# A nanobody against a Pseudoalteromonas RICIN domain

The target is a RICIN domain-containing protein from Pseudoalteromonas, and the sequence shown may be just one domain of it. The binding site combines a strand near its N-terminus, a neighboring hydrophobic patch and its C-terminal tail.

Target sequence: MSNNEYAISSQLSGLCMQIENASTSNGAKLEQWVCDHAKASQRFTLNSTGDDYFELKSSLSNKCVDIAGKLQTYGADIVQWQCYNGDNQRFQFIE

Starting nanobody: DVQLVESGGGLVQPGGSLRLSCAASESISGMKTMAWYRQGPGEQRELVAVIFSNGILIYADSVKGRFTISRDNAKNMVYLLMSNLRPEDTAVYYCNRGQREPWGQGTQVTVSS

Computed backbone of the complex, before any changes:
Amino acid sequence: MSNNEYAISSQLSGLCMQIENASTSNGAKLEQWVCDHAKASQRFTLNSTGDDYFELKSSLSNKCVDIAGKLQTYGADIVQWQCYNGDNQRFQFIE
Amino acid sequence: DVQLVESGGGLVQPGGSLRLSCAASESISGMKTMAWYRQGPGEQRELVAVIFSNGILIYADSVKGRFTISRDNAKNMVYLLMSNLRPEDTAVYYCNRGQREPWGQGTQVTVSS
Repeated sequence: MSNNEYAISSQLSGLCMQIENASTSNGAKLEQWVCDHAKASQRFTLNSTGDDYFELKSSLSNKCVDIAGKLQTYGADIVQWQCYNGDNQRFQFIE
Repeated sequence: DVQLVESGGGLVQPGGSLRLSCAASESISGMKTMAWYRQGPGEQRELVAVIFSNGILIYADSVKGRFTISRDNAKNMVYLLMSNLRPEDTAVYYCNRGQREPWGQGTQVTVSS
């Protein structure tokens, strides 16, 4: 049963998003790695937060994908962090 | 508004393959998100796969490695290539621009021996 679990990949690289080192800690980075259907570090849940926004949670740690420092500049880190319903933990489907 | 028409469904045996098609009435080259959803009997509609214009792909874990979403901007088509089909993949499949009304009629996929 995994109806709410998702894998995220890049068409360009063919790689999947995962939590670095399968960490469960706040601040652990997201990275691209060879896709492996068995790795919980490569599975995420997608939950609506309203009106075309959603949050992404690691299935391994149950922490949210977070754009550190509310991305305003090139190079901001993407990490997992305890969910706090903030703008840097919400993502939007785009028309 | 853009009309999206699903096709390509049918009855297949477990382990079989189908390619679903989504024909758009207008150019999709400017559309940033295209997605496939499915709804099984008595269930809520669930997201199956997303293709973003920047090349990011999202797949439900239950279909990762078996299904491939793609788009052909020149033909205004979005596809879902389904392989190694299982009975639990039985559903009506819909394409959409990101969970927006109205939904099309969908195309039925039935996986049964």

All structures and outcomes here come from computation, with no affinities measured. Numbering is sequential along each chain, rather than by an antibody scheme.

The nanobody's CDR2 loop lies alongside the target's strand, with binder Gly55, Leu57, Tyr59 and framework Asp61 forming backbone hydrogen bonds to target Gln11, Ser9, Ala7 and Glu5, respectively. In CDR1, Lys32 and Thr33 meet the target's Glu95 and Phe93. Each variant is built on, and compared with, the best design so far. Mutations are always in the binder.

## The paired strand and its flanking loops

The first variant changes leucine 57 to histidine and arginine 100 to tyrosine, and predicted affinity is much lower. Leu57 rests against the target's Gln11, while Arg100, in CDR3, only grazes target Asp52. The variant has no reliable binding pose, so its new contacts cannot be read.

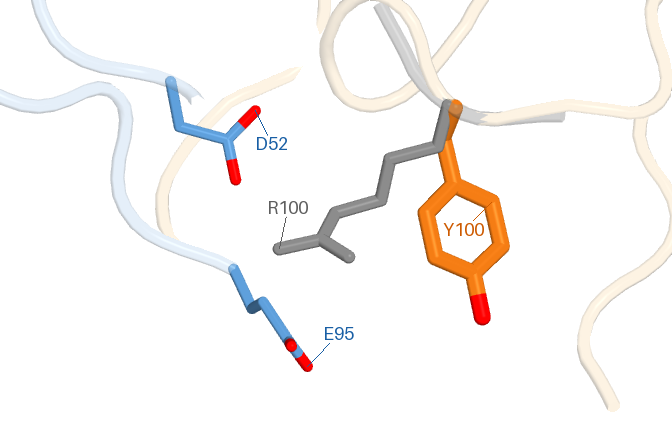
Arginine 100 to tyrosine, laid onto the earlier pose near target Asp52 and Glu95, with the old side chain gray, the new one orange and target residues blue. The close-ups each come from a single predicted structure, whose polar contacts are dashed; the discussion ignores those that don't recur across predictions.

With lysine 32 to arginine and threonine 33 to valine, predicted binding is reduced. These mutations keep the positive charge beside target Glu95 but remove a hydroxyl beside target Phe93. The pose becomes uncertain, and neither can be singled out.

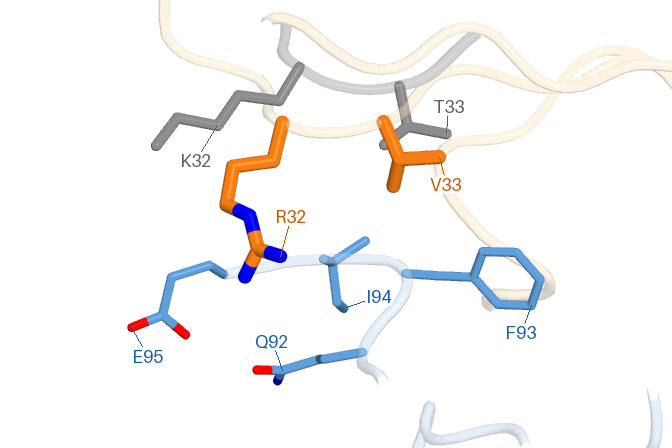
Lysine 32 to arginine and threonine 33 to valine, with target Gln92 through Glu95.

Combining isoleucine 51 to leucine, leucine 57 to arginine and tyrosine 59 to tryptophan gives a variant that ranks lower. Ile51 hardly reaches target Gln11, whereas the other two residues pair with the target's strand. Larger side chains might disturb that pairing, but there is no dependable pose to check.

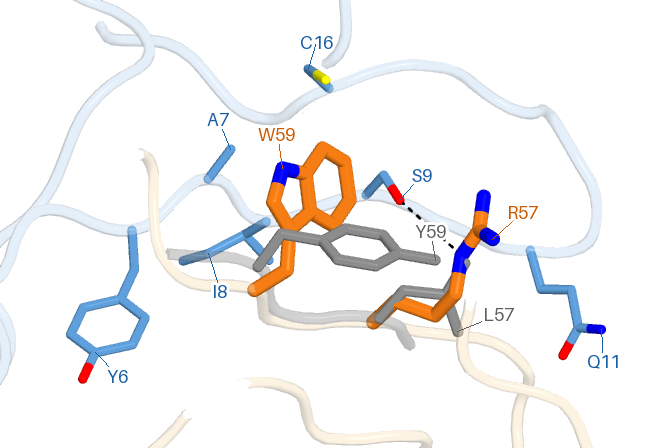
Tyrosine 59 to tryptophan and leucine 57 to arginine, with target Tyr6 through Ser9, Gln11 and Cys16.

Leucine 57 to asparagine, isoleucine 58 to tyrosine and arginine 97 to glutamine are together computed to be strongly unfavorable. Arg97 merely brushes target Ile94, but Ile58 nestles against target Tyr6 and Ile8, where a tyrosine ring may be too large. With the pose unresolved, this remains a guess.

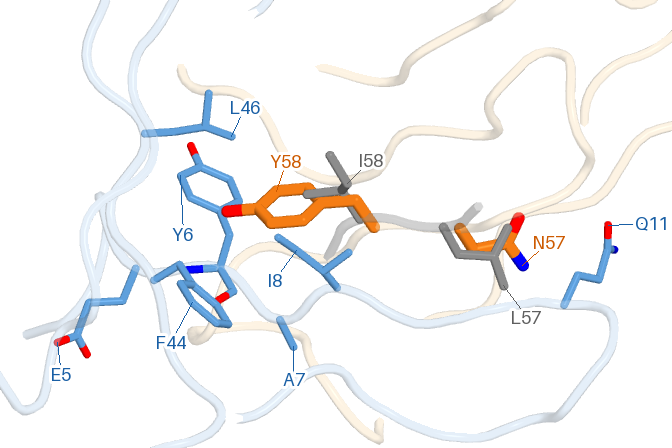
Isoleucine 58 to tyrosine and leucine 57 to asparagine, laid onto the earlier pose near target Tyr6, Ile8 and Gln11.

Next come leucine 57 to glycine and tyrosine 59 to glutamate, and predicted affinity falls sharply. No trustworthy pose emerges. Both positions bond to the target through their backbones, and both replacements favor strand conformations less than the originals, which could loosen the pairing.

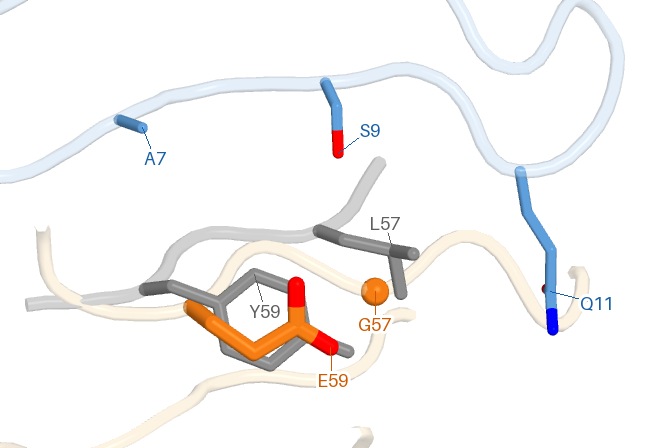
Leucine 57 to glycine and tyrosine 59 to glutamate, laid onto the earlier pose near target Ala7, Ser9 and Gln11.

Isoleucine 58 to serine with arginine 100 to leucine ranks far lower. The complex is again poorly defined. Since Arg100 is peripheral, the likelier cause is that small, polar serine cannot cover target Tyr6 and Ile8. The starting nanobody remains the best design so far.

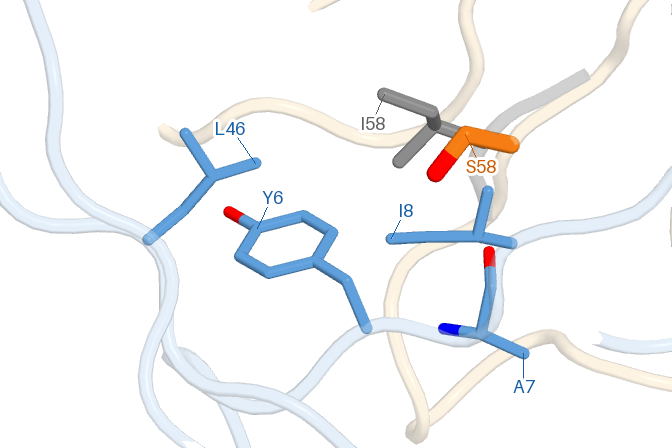
Isoleucine 58 to serine, laid onto the earlier pose near target Tyr6, Ala7, Ile8 and Leu46.

## The surfaces around target Phe93 and Gln11

For phenylalanine 52 to methionine and arginine 100 to glycine, predicted binding is improved. The old side chains only skim target Phe93 and Asp52, respectively, and neither replacement makes a lasting contact. However, binder Val50 and Ile58 now reach Phe93, so shedding bulk may let the hydrophobic surfaces settle together. Both mutations are carried forward.

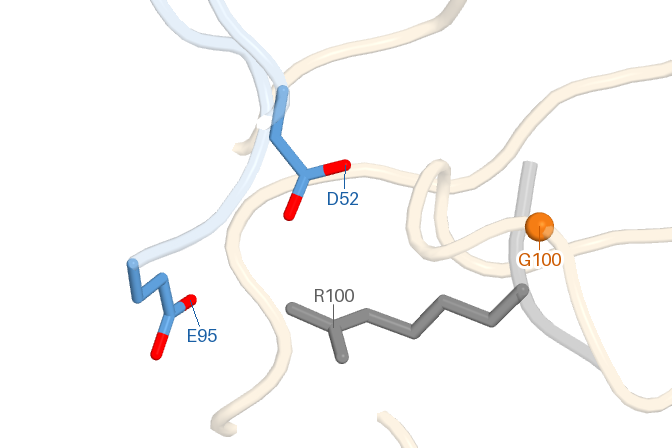
Arginine 100 to glycine, with target Asp52 and Glu95.

Changing isoleucine 51 to tyrosine and tyrosine 59 to methionine gives higher predicted affinity. Where isoleucine scarcely meets target Gln11, Tyr51 lies against it and forms a hydrogen bond, a natural match for a ring bearing a hydroxyl. Met59 retains the backbone bond to target Ala7. Elsewhere, binder Thr33 and the backbone of Ser53 bond to target Glu95, and binder Met52 contacts target Phe93. Both mutations are kept.

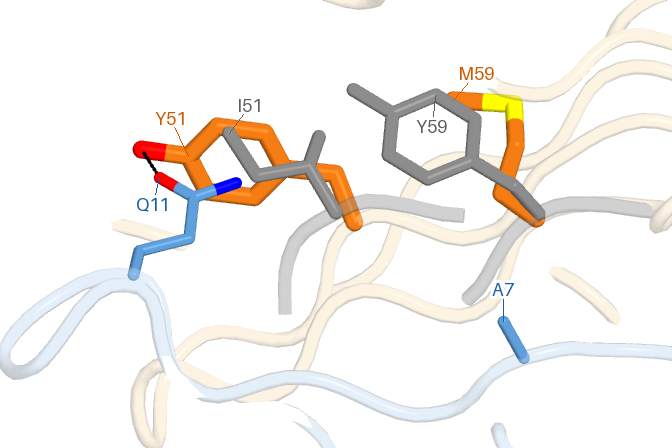
Tyrosine 59 to methionine and isoleucine 51 to tyrosine, with target Ala7 and Gln11.

The variant with isoleucine 56 to leucine, leucine 57 to serine and methionine 59 to phenylalanine ranks higher. Binder Leu56 turns a glancing contact with target Ile8 into real packing, and its backbone bonds to target Gln11. Ser57 keeps the strand pairing and replaces leucine's nonpolar contact with a hydrogen bond to Gln11. Phe59 preserves the bond to target Ala7 and also covers Ser9.

The neighbors adjust too: the backbone of binder Met52 bonds to target Gln11, binder Asn54 meets target Leu71, and binder Ile58 reaches target Phe54. Binder Thr33 loses its bond to Glu95, and framework Leu47 loses its bond to Tyr6 and its contact with Phe93. A closer CDR2 fit seems to outweigh those losses, though the credit cannot be divided. All three mutations join the best design so far.

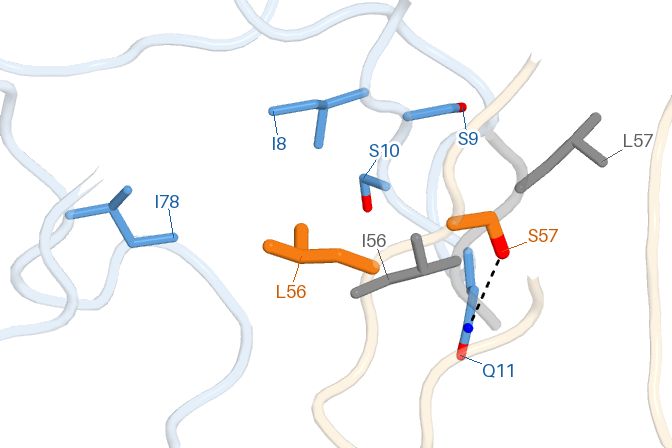
Leucine 57 to serine and isoleucine 56 to leucine, with target Ile8 through Gln11 and Ile78.

## The two faces of the CDR2 strand

Predicted binding is essentially unchanged by tyrosine 51 to tryptophan and isoleucine 58 to leucine. Like tyrosine, Trp51 offers target Gln11 both a ring and a hydrogen bond. Leu58 still touches the target's Phe54 and Leu56, exchanging Tyr6 and Leu46 for Ile8. Each replacement seems to preserve the chemistry of its position, but neither is adopted.

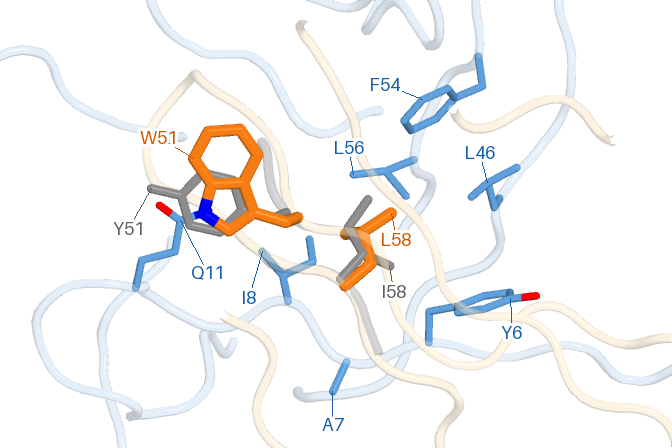
Isoleucine 58 to leucine and tyrosine 51 to tryptophan, with target Tyr6, Ile8, Gln11, Leu46, Phe54 and Leu56.

Glycine 30 to serine and serine 57 to threonine are computed to be very unfavorable as a pair. Thr57 holds the backbone bond to target Ser9 but loses the bond to Gln11, perhaps because its extra methyl group reorients the hydroxyl. Ser30 gives up glycine's faint contact with target Glu95, and binder Gln99 shifts from target Phe93 to Ile94.

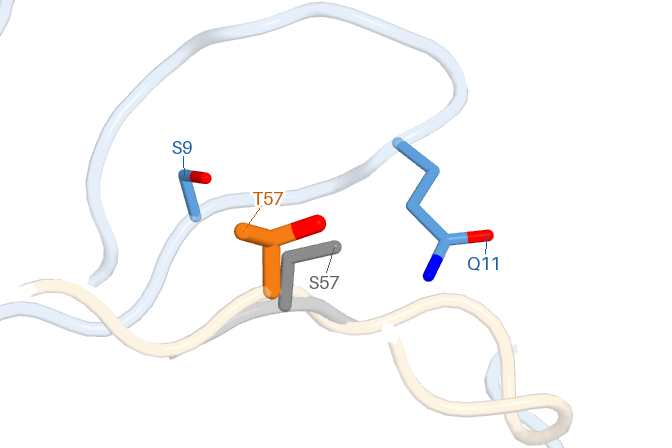
Serine 57 to threonine, with target Ser9 and Gln11.

When lysine 32 goes to arginine and phenylalanine 59 to tryptophan, predicted affinity is lower. Arg32 leaves target Glu95 to bond with Gln92, and Trp59 hydrogen-bonds to target Ser9 instead of resting on it. Binder Leu47 regains its bond to target Tyr6, while binder Asp61 trades contacts with target Glu5 and Arg43 for a bond to His37. Added hydrogen bonds do not guarantee a gain, possibly because they come here at the cost of packing.

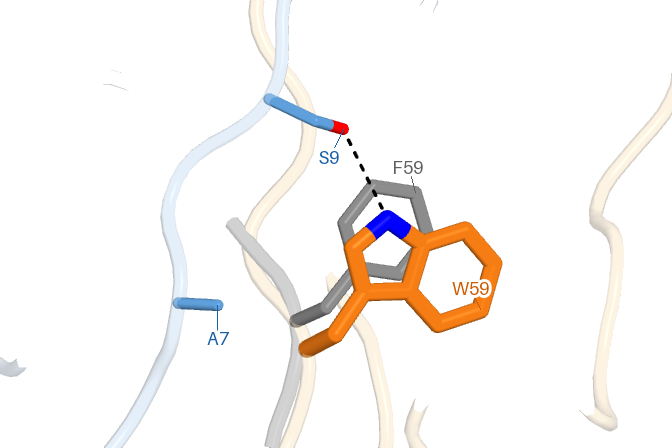
Phenylalanine 59 to tryptophan, with target Ala7 and Ser9.

Serine 57 to methionine with glutamine 99 to leucine greatly reduces predicted binding. Leu99 contacts target Phe93 as glutamine does. Met57 keeps the strand pairing and touches target Gln11, but serine's hydrogen bond is gone, and binder Phe59 no longer covers target Ser9. As with threonine, the missing bond to Gln11 is a plausible cause.

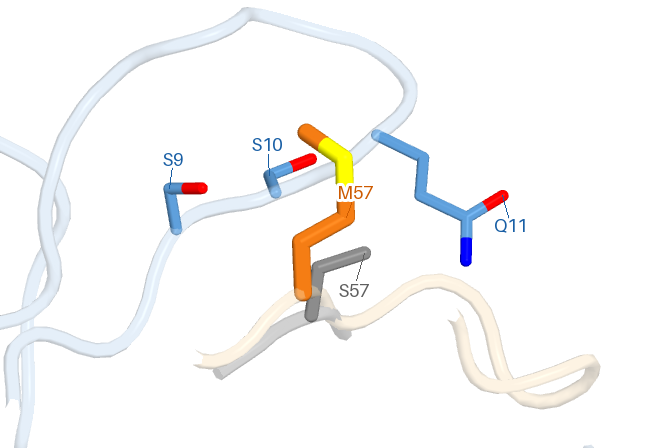
Serine 57 to methionine, with target Ser9, Ser10 and Gln11.

Pairing tyrosine 51 to leucine with isoleucine 58 to leucine ranks much lower. The pose is unreliable, but the earlier variant containing Leu58 and Trp51 is informative because it differs only at position 51. Leucine there has neither a ring nor a polar group for target Gln11, which probably explains the drop.

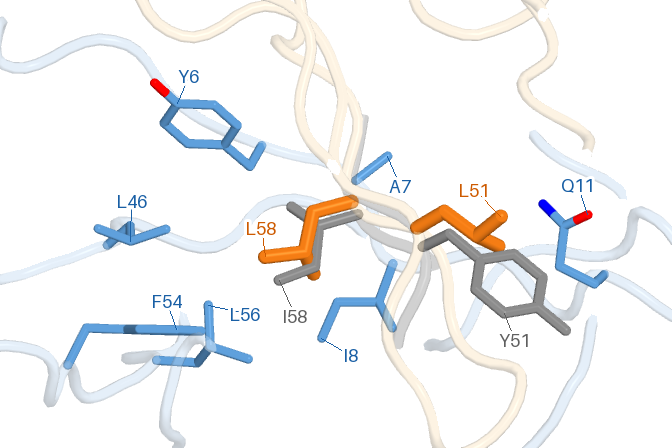
Isoleucine 58 to leucine and tyrosine 51 to leucine, with target Tyr6, Ile8, Gln11, Leu46, Phe54 and Leu56.

Predicted affinity is far lower with tyrosine 51 to isoleucine, methionine 52 to leucine and phenylalanine 59 to tyrosine. No pose can be assigned with confidence. Ile51 cannot supply tyrosine's bond to target Gln11, although changes to Met52, whose backbone also engages Gln11, or to the ring over target Ser9 may contribute.

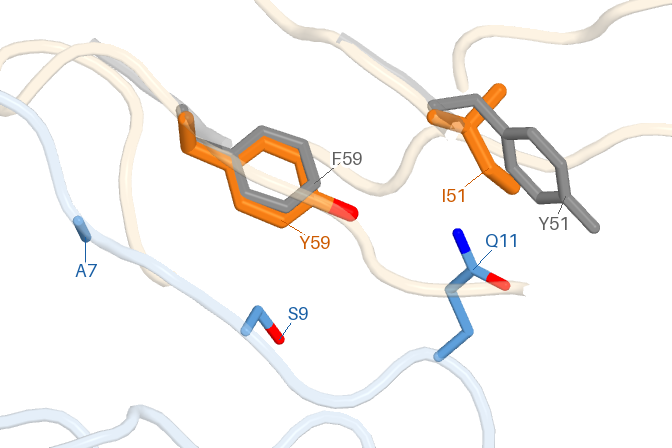
Phenylalanine 59 to tyrosine and tyrosine 51 to isoleucine, laid onto the earlier pose near target Ala7, Ser9 and Gln11.

## The rim and the target's tail

Threonine 33 to valine, leucine 56 to isoleucine and serine 57 to leucine together bring a large reduction in predicted binding. Thr33 now bonds to the backbone of target Phe93, so the variant removes hydroxyls facing both the tail and Gln11. It also alters the side chain against target Ile8. The pose is too uncertain to separate these effects.

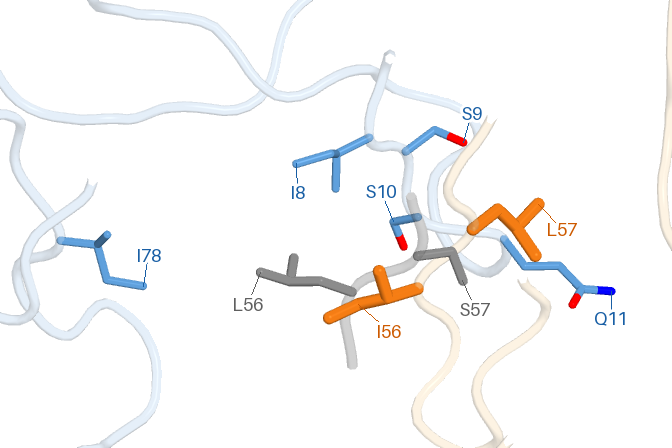
Serine 57 to leucine and leucine 56 to isoleucine, with target Ile8 through Gln11 and Ile78.

A variant carrying lysine 32 to arginine and asparagine 54 to glycine ranks far lower. Arg32 touches target Gln92 as well as Glu95, but Gly54 loses asparagine's contact with target Leu71, and binder Gln99 comes away from target Phe93. Lost packing may be responsible. Every variant with Arg32 ranks lower, though always with another mutation present.

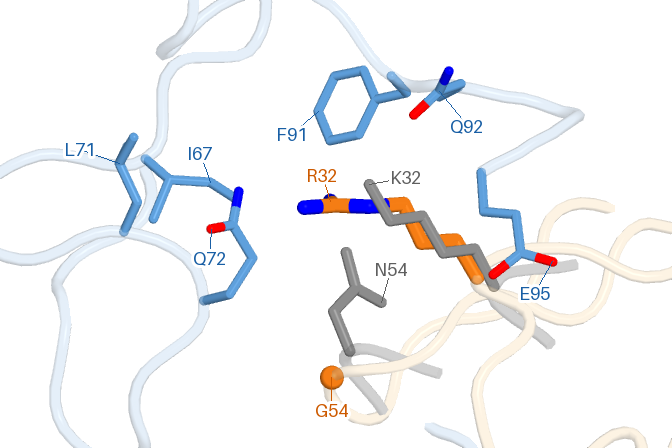
Lysine 32 to arginine and asparagine 54 to glycine, with target Leu71, Gln92 and Glu95.

Methionine 31 to glycine and arginine 97 to tyrosine are computed to be highly unfavorable. Met31 has no persistent target contact and Arg97 only grazes target Phe93, so the contacts do not explain the result. The variant lacks a well-defined pose, and these residues may help shape the binder's own loops.

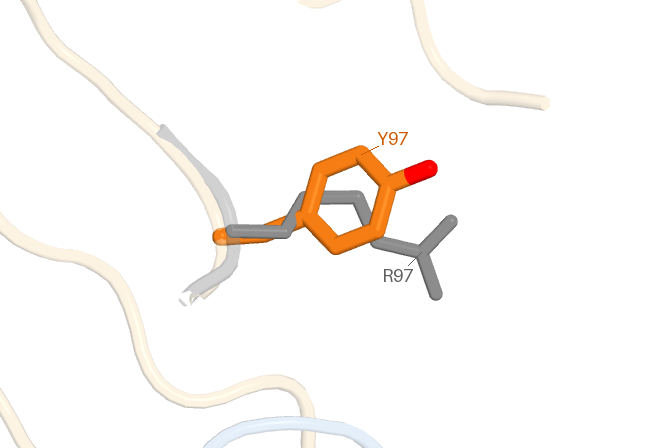
Arginine 97 to tyrosine, laid onto the earlier pose, with no target residue close enough to draw.

## The interface as a whole

The best design overall carries isoleucine 51 to tyrosine, phenylalanine 52 to methionine, isoleucine 56 to leucine, leucine 57 to serine, tyrosine 59 to phenylalanine and arginine 100 to glycine. Its predicted affinity is much higher than the starting nanobody's, and its modelled interface is moderately confident.

Final nanobody: DVQLVESGGGLVQPGGSLRLSCAASESISGMKTMAWYRQGPGEQRELVAVYMSNGLSIFADSVKGRFTISRDNAKNMVYLLMSNLRPEDTAVYYCNRGQGEPWGQGTQVTVSS

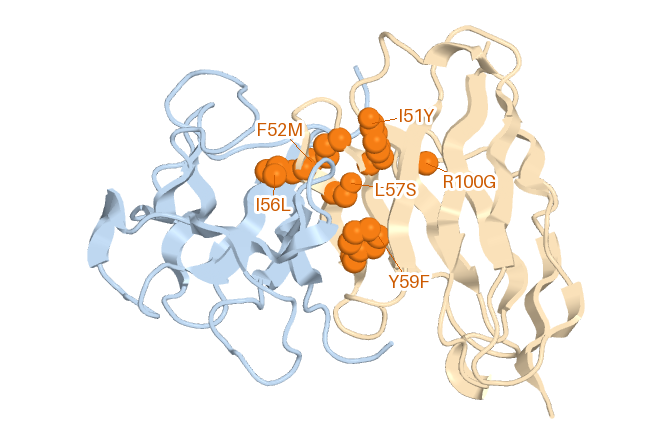
The final complex, with the target pale blue, the binder pale orange and side chains that differ from the start as orange spheres.

The predictions favor a binder that pairs its backbone with the target from Glu5 to Gln11 and surrounds Gln11 with hydrogen-bond partners. That means tyrosine or tryptophan at binder position 51 and serine at 57. They also favor medium-sized aliphatic side chains on the hydrophobic patch, with leucine at 56 and isoleucine or leucine at 58, plus phenylalanine at 59 over target Ser9.

At the rim, they favor keeping binder Lys32 and Thr33 against the tail and Asn54 against target Leu71, with the Met52 and Gly100 combination. They disfavor aliphatic residues at 51, replacing Ser57 even with threonine, serine or tyrosine at 58, tryptophan or glutamate at 59, and arginine at 32. Because the mutations come in groups, most of these preferences remain inferences.